Student: How can an antibody grip a site that mixes leucines and valines with histidine, arginine and polar loop backbone? That is the problem posed by UPF0235 protein FGU64_12710.

The target is: MSGPVRPRDDGIDVFVRLTPKSSIDALEGVAEAADGSTHLKARVRAVPEKGAANAALEKLLAKVLGVPLSTVNVVAGGTSRLKTIRITGDAATLAHAVGRLTLG

The starting antibody Fv is: VH: QVQLVQSGAEVKKPGSSVKVSCKASGYTLSNSLMSWVRQAPGQGLEYLGYIILLIGFRNYNDKFKGRVTITADKSTSTAYMELSSLRSEDTAVYYCARMQLGSDEKVTDVWGQGTMVTVSS VL: DVVMTQSPLSLPVTLGQPASISCRSSQSLLHFDGINYLYWFQQRPGQSPRRLIYKASNRDSGVPDRFSGSGSGTDFTLKISRVEAEDVGVYYCMQGFQASFTFGQGTKLEIK

In silico complex, binder last:
């Protein structure tokens, strides 16, 4: 798996590098890691404590993708900057929507 | 001076496979959606699939699911479409096209010149 | 799949007169972000298609201003205010809302 989106039977997993305590809440495109894998970049205003940054990331993704907040969950990467976000729904529809947000 | 140049025409037997190449120049593949569309003689446009290299996502038209494979080689700026288990009704001109669906859709689309694939017994 | 239905399928027109092509989708193309993901393409005889209109109403660079797109949700229209000889060809609408794109059947515009 080399891209920032991994299809699942019940949705997608999205790999995000999160920068908390920023001046804005925003998705900032795609970055490549040294091993050739890629992830989305995001920043949120929220501080990186007590899950506030994770909750802000979930809210940001739900808003920009137009999906219910309850379908968006950080499932890995807890206190790490590199997060795995699970979004439930139709996988192809969700992946396409992520593509729309990241194409320049 | 953005261009998509496709591989040449092919004549194939039923049951075989064809792989059409689409070489991009004047831009990078990772900054767009590359789609494949075909047109049977005298017929309309039919979507096959696309790749968004930037996010590692591929989508295929369900009609062709299992027979179409779309890949890209970033180092050569070349996309590929392979159609397997060919049938006579797969005879068509096959196009690659850069389509822009992101926030900056002012970038015009670019289409390859088309590749005629003829499937005959 | 989203079904795209064009009308008319054949459109003979007198030079200099207006032309109008309708496109209906089987479901709304209006996304939460307020954008209709509906596109219009032109294919001149013997040529590859080219995009004319993106996001329902925006003209691509180099497209004459006699072309305009309108509509929202499920009903969309491409208009040509004054048809010129170079406008002969087949026009397709396409939805880019769902991952699996679908085209309308095409409208063949001819000079009568």
């Amino acid at each position: 798996m080399s891209g920032p989106v991994r299809p699942r039977d019940d949705g997608i997993d999205v790999f995000v590098r999160l920068t908390p305590k920023s001046s804005i809440d925003a998705l900032e495109g795609v970055a490549e890691a040294a091993d050739g894998s890629t992830h989305l970049k995001a920043r949120v205003r929220a501080v990186p404590e007590k899950g506030a940054a994770n909750a802000a990331l979930e809210k940001l993704l739900a808003k920009v993708l137009g999906v219910p907040l309850s379908t968006v969950n950080v499932v890995a990467g807890g206190t790490s900057r590199l997060k795995t976000i699970r979004i439930t729904g139709d996988a192809a529809t969700l992946a396409h929507a992520v593509g729309r947000l990241t194409l320049g | 001076q953005v261009q998509l140049v496709q591989s040449g025409a092919e004549v194939k037997k039923p049951g075989s496979s064809v792989k059409v190449s689409c070489k991009a120049s004047g831009y990078t593949l990772s900054n767009s959606l590359m789609s494949w569309v075909r047109q049977a003689p005298g017929q309309g446009l039919e979507y096959l699939g696309y790749i968004i290299l930037l996010i590692g996502f591929r989508n295929y038209n369900d009609k062709f699911k299992g027979r179409v494979t779309i890949t890209a080689d970033k180092s050569t700026s070349t996309a590929y479409m392979e159609l397997s288990s060919l049938r006579s009704e797969d005879t068509a001109v096959y196009y690659c096209a850069r389509m822009q669906l992101g926030s900056d859709e002012k970038v015009t689309d670019v289409w390859g010149q088309g590749t005629m694939v003829t499937v005959s017994s | 799949d989203v079904v795209m239905t064009q009308s008319p399928l054949s459109l003979p027109v007198t030079l200099g007169q207006p032309a109008s092509i309708s496109c209906r989708s089987s479901q709304s193309l209006l996304h939460f972000d307020g954008i209709n993901y509906l596109y219009w393409f032109q294919q001149r005889p013997g040529q590859s298609p080219r995009r004319l209109i993106y996001k329902a109403s925006n003209r691509d660079s180099g497209v004459p201003d006699r072309f305009s797109g309108s509509g929202s949700g499920t009903d969309f229209t491409l208009k040509i205010s004054r048809v010129e000889a170079e406008d002969v060809g087949v026009y397709y609408c396409m939805q880019g809302f769902q991952a699996s794109f679908t085209f309308g059947q095409g409208t063949k515009l001819e000079i009568k």

Tutor: It needs to cover nonpolar surface while leaving polar groups their hydrogen-bond partners. Every structure and outcome here is computed, and none rests on a binding measurement. H: and L: mark the antibody's heavy and light chains, target residues have no prefix, and each chain is numbered sequentially.

Student: What happens with G to Y at position H:102 and D to L at H:104?

Tutor: The modelled interface deteriorates. In CDR-H3, H:G102 grazes R100 and L103, and H:D104 grazes G104. Tyrosine may crowd the loop, but the mutant has no reliable docked structure to inspect.

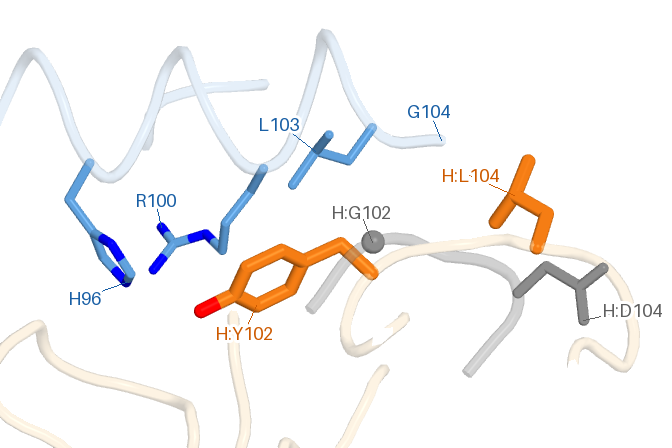
G to Y at H:102 and D to L at H:104 near R100, L103 and G104, with old side chains gray, new ones orange and target residues blue. Only one of the repeated predictions is pictured each time, with dashes for its possible hydrogen bonds; only those that persist from model to model count as bonds in the text.

Student: And Y to A at position H:50 with F to M at L:97?

Tutor: The pair is predicted to be harmful. H:Y50 in CDR-H2 lies against H96 and hydrogen-bonds to it, while L:F97 in CDR-L3 has a backbone hydrogen bond with R100. Alanine lacks both ring and hydroxyl, a plausible cost, though the mutant's placement is uncertain and either substitution could be responsible.

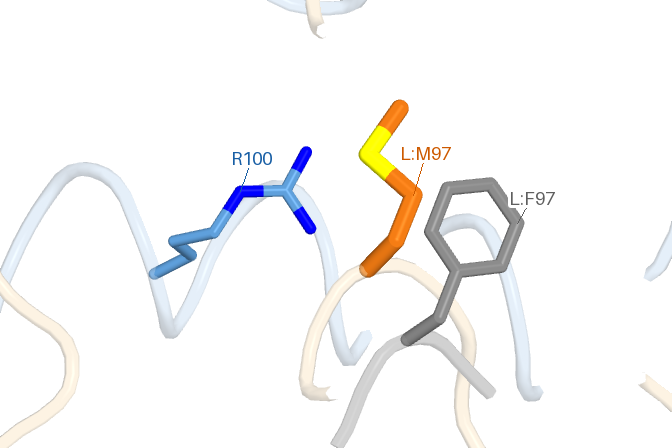
F to M at L:97, beside R100.

Student: What about N to T at H:31, L to N at H:101 and F to Q at L:32?

Tutor: The modelled interface deteriorates. The original heavy-chain residues lightly touch L103, H96 and R100, and L:F32 in CDR-L1 rests on G66. Losing nonpolar surface may matter, but no trustworthy arrangement emerges to show it.

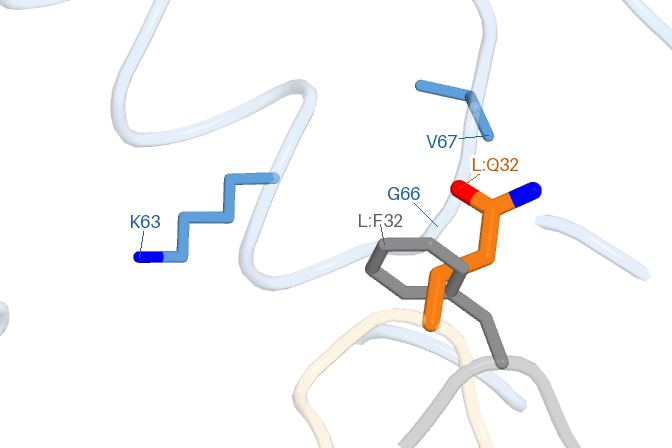
F to Q at L:32, near K63, G66 and V67.

Student: Suppose we take G to A at H:102 and D to G at H:104?

Tutor: This is predicted to be harmful, so the starting design remains the current lead. Light contacts with R100, L103 and G104 give way to uncertain docking. Since small and large replacements both fare poorly, H:102 may need glycine's flexibility, although H:104 changes both times.

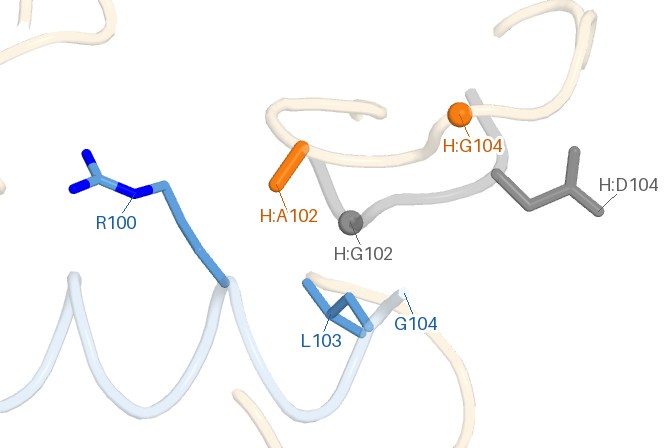
G to A at H:102 and D to G at H:104, with R100, L103 and G104.

Student: How about F to Q at L:32, Y to F at L:37 and F to L at L:101?

Tutor: The modelled interface improves, and this mutant becomes the current lead. L:Q32 still meets G66, L:F37 covers R100 without a hydroxyl, and the smaller L:L101 eases away from H96. These contacts don't explain the gain or single out a substitution.

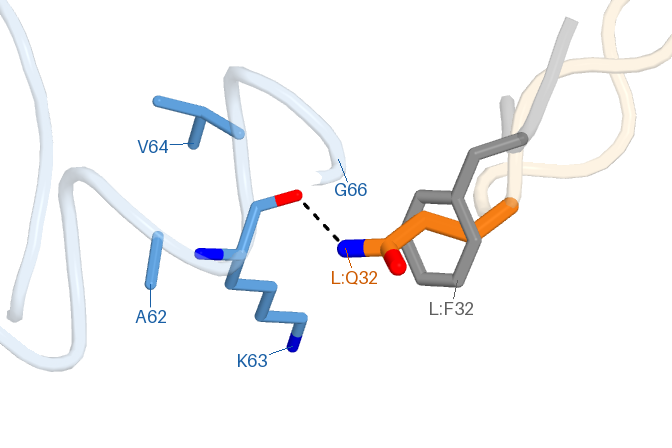
F to Q at L:32, near K63, V64 and G66.

Student: From there, F to Y at L:37 and A to P at L:99?

Tutor: They are predicted to be harmless but bring no gain, so neither is kept. Either ring at L:37 lies against R100. Proline retains alanine's contact with H96 but loses A92, and L:Q98's hydrogen bond to T93 disappears.

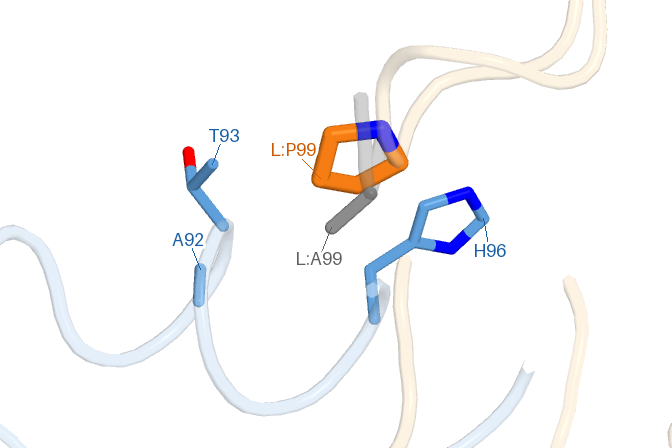
A to P at L:99, with A92, T93 and H96.

Student: What of L to I at H:101 with D to G at H:104?

Tutor: The modelled interface holds about level, and the current lead stays. Isoleucine adds a glancing contact with L103. H:104 loses a backbone hydrogen bond with G104 while H:S103 gains one with R100, perhaps an even trade.

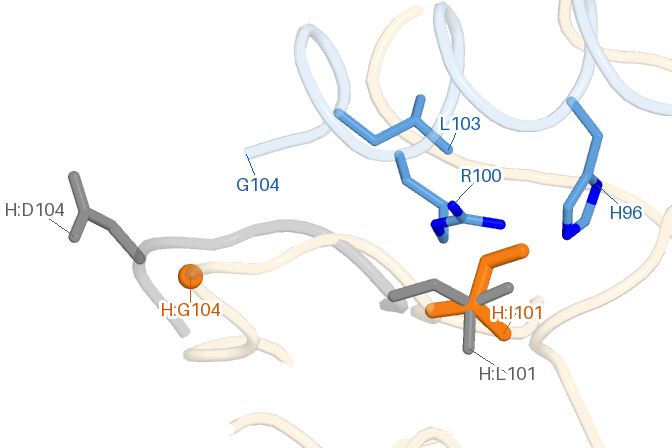
L to I at H:101 and D to G at H:104, near H96, R100, L103 and G104.

Student: And L to I at H:101 with R to I at H:58?

Tutor: That combination is predicted to be helpful and is carried forward. H:R58 has no lasting target contact, whereas H:I58 nestles against M1, joined by H:I51 and H:I58's fellow CDR-H2 residue H:L53. A nonpolar cluster suits methionine and may explain the gain, though the H:58 substitution is never seen alone.

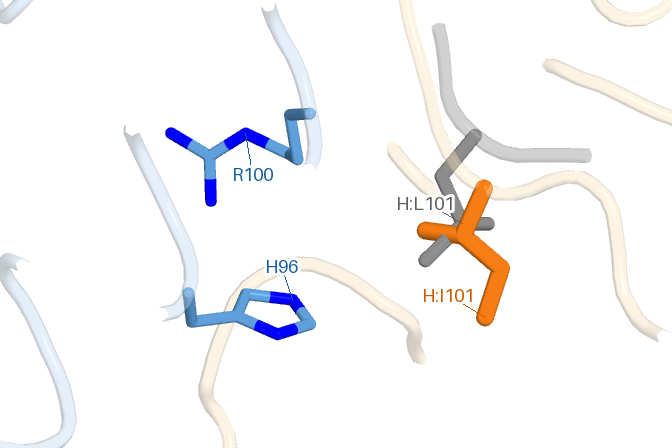
L to I at H:101, beside H96 and R100.

Student: What follows from I to R at H:58, Q to F at L:32 and F to Y at L:37?

Tutor: With these reversions the modelled interface deteriorates. H:58 and H:I51 release M1. L:F32 touches G66 but cannot replace the hydrogen bond that glutamine's amide now makes to the K63 backbone. Both losses plausibly count, while L:37 stays against R100.

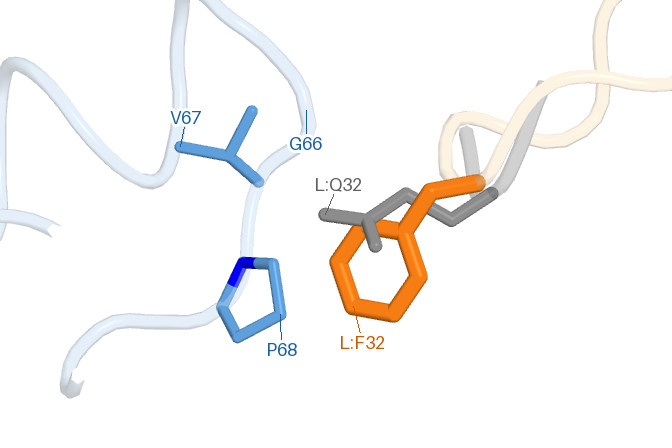
Q to F at L:32 near G66, V67 and P68, with the old binder overlaid on the new pose.

Student: How does D to N at H:104 with V to G at H:107 fare?

Tutor: The modelled interface improves greatly, making this the current lead. H:D104 rests on G104, whereas the uncharged H:N104 only brushes L101 and L103. Neither residue at H:107 steadily touches the target. Elsewhere, H:L54 and H:E105 gain L103 and H:F57 gains P7, although L:Q98 loses its bond to T93. The benefit looks indirect, perhaps from CDR-H3 settling differently.

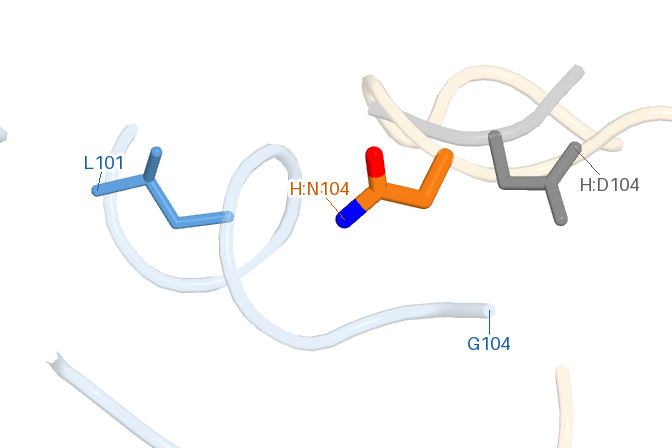
D to N at H:104, with target L101 and G104.

Student: What about L to Y at H:54 and F to Y at L:97?

Tutor: They are predicted to be harmful, despite new hydrogen bonds to T102 and H96, respectively. H:Y54 keeps V30 but gives up leucine's packing against T102 and L103, and H:I101 loses its packing against R100. Close fit may be worth more here than extra polar bonds.

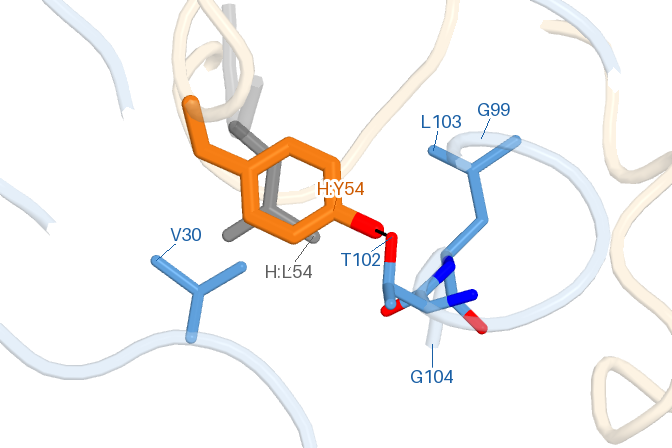
L to Y at H:54, near V30, T102 and L103.

Student: And L to P at H:53 with Q to F at L:32?

Tutor: The modelled interface deteriorates. Proline abandons M1 and may distort CDR-H2, since H:L54 also loses T102 and L103, and H:F57 loses P7. L:F32 leans on K63 and V64 but forfeits the hydrogen bond.

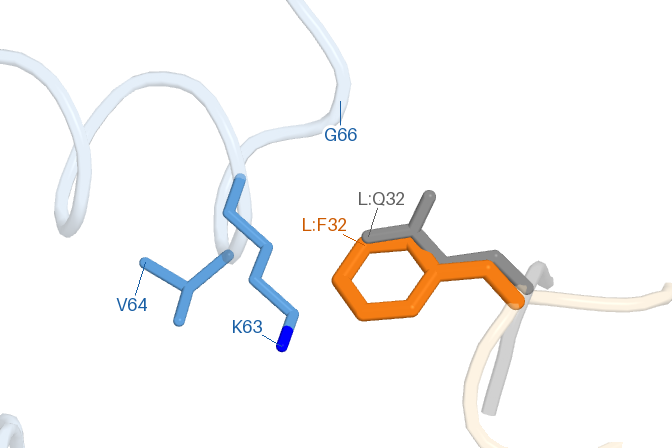
Q to F at L:32, beside K63, V64 and G66.

Student: Consider I to D at H:51, F to L at H:57 and N to H at H:104.

Tutor: Together they are predicted to be harmful. Charged aspartate drops isoleucine's contact with M1, and leucine reaches only A95 where phenylalanine spans P7, A92 and A95. H:H104 merely skims L101. Reduced nonpolar coverage is a likely cause.

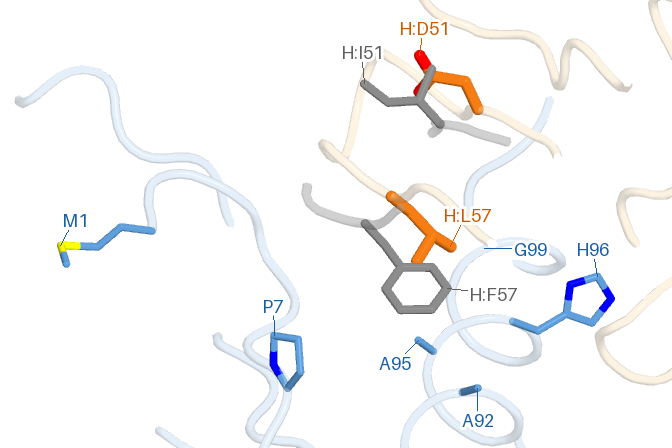
F to L at H:57 and I to D at H:51, with M1, P7, A92 and A95.

Student: What do I to V at H:52 and L to D at L:101 do?

Tutor: The modelled interface deteriorates sharply, leaving no dependable docking. In the current lead, H:I52 sits against L103 and L:L101 just reaches H96. Shortening the first may leave a gap, and aspartate at the second may bury a charge.

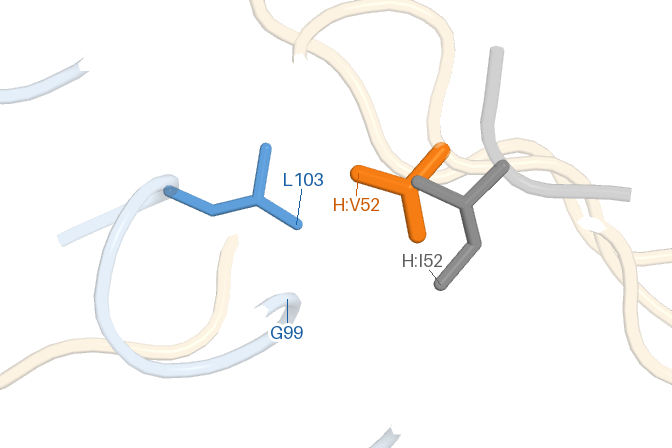
I to V at H:52, near G99 and L103.

Student: How about S to Y at H:103 and G to A at L:96?

Tutor: This pair is predicted to be harmless, though it is not adopted. The backbone hydrogen bonds with R100 and H96 survive, presumably because they need no particular side chain. Tyrosine adds packing against R100 and L101, while L:F97 loses its own against R100.

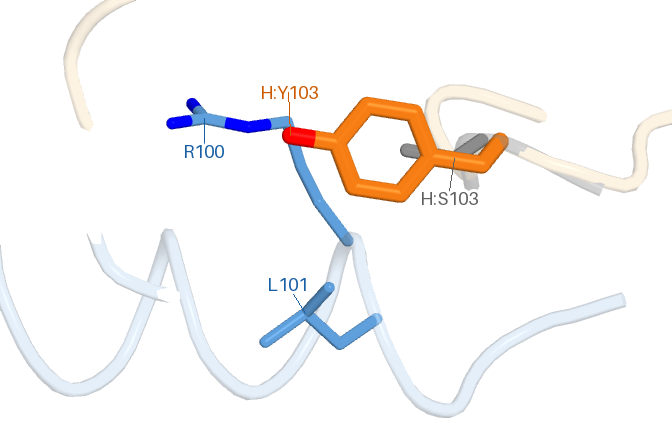
S to Y at H:103, beside target R100 and L101.

Student: And N to A at H:59 with N to V at H:104?

Tutor: That mutant is predicted to be very harmful. Alanine loses a faint contact with A92, and valine shifts from asparagine's partners, L101 and L103, onto G104. Packing also lapses between H:L54 and L103, H:F57 and P7, and H:I101 and R100, suggesting that these peripheral positions help seat the loops.

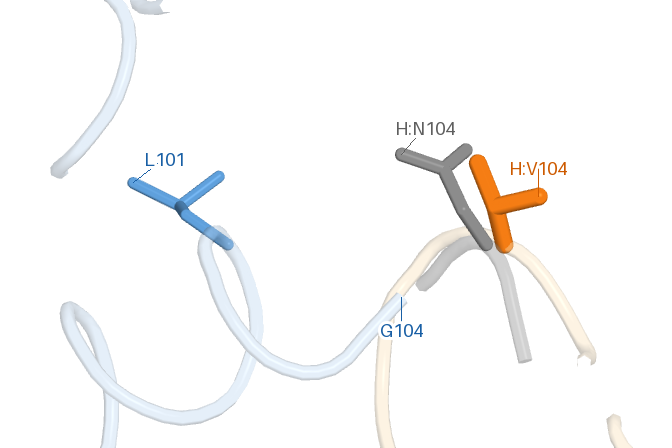
N to V at H:104, with target L101 and G104.

Student: Which design comes out best overall?

Tutor: The one carrying H:I58, H:I101, H:N104, H:G107, L:Q32, L:F37 and L:L101. Its interface is confidently predicted and far better than the starting model's.

Its sequence is: VH: QVQLVQSGAEVKKPGSSVKVSCKASGYTLSNSLMSWVRQAPGQGLEYLGYIILLIGFINYNDKFKGRVTITADKSTSTAYMELSSLRSEDTAVYYCARMQIGSNEKGTDVWGQGTMVTVSS VL: DVVMTQSPLSLPVTLGQPASISCRSSQSLLHQDGINFLYWFQQRPGQSPRRLIYKASNRDSGVPDRFSGSGSGTDFTLKISRVEAEDVGVYYCMQGFQASLTFGQGTKLEIK

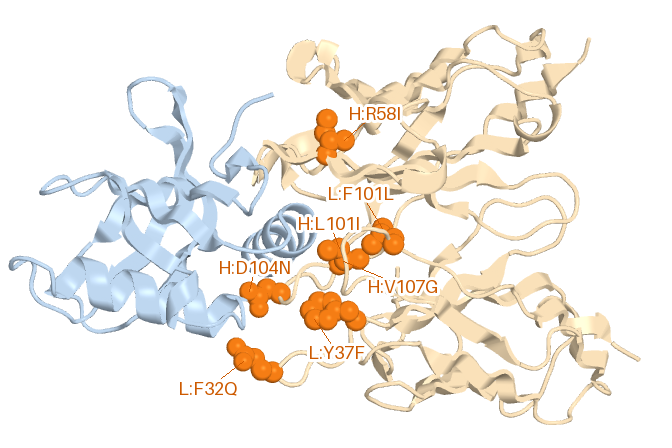
The whole final complex, target pale blue and binder pale orange, with side chains that differ from the start as orange spheres.

Student: So what does this target want from a binder?

Tutor: The predictions favor a nonpolar CDR-H2: aliphatic side chains at H:51, H:53 and H:58 around M1, at H:52 and H:54 against L103, and at H:55 along P4 and V5, with phenylalanine at H:57 spanning P7, A92 and A95. For the polar groups, they favor tyrosine at H:50 on H96, a ring at L:37 over R100, and glutamine at L:32 for the K63 backbone. H:103, L:96 and L:97 supply backbone hydrogen bonds, and CDR-H3 does best with H:G102, H:N104 and H:G107.

The substitutions come in groups, so individual blame is tentative, but the predictions argue against charge near M1 or at L:101, proline at H:53, tyrosine at H:54, and smaller side chains at H:50, H:52 or H:57.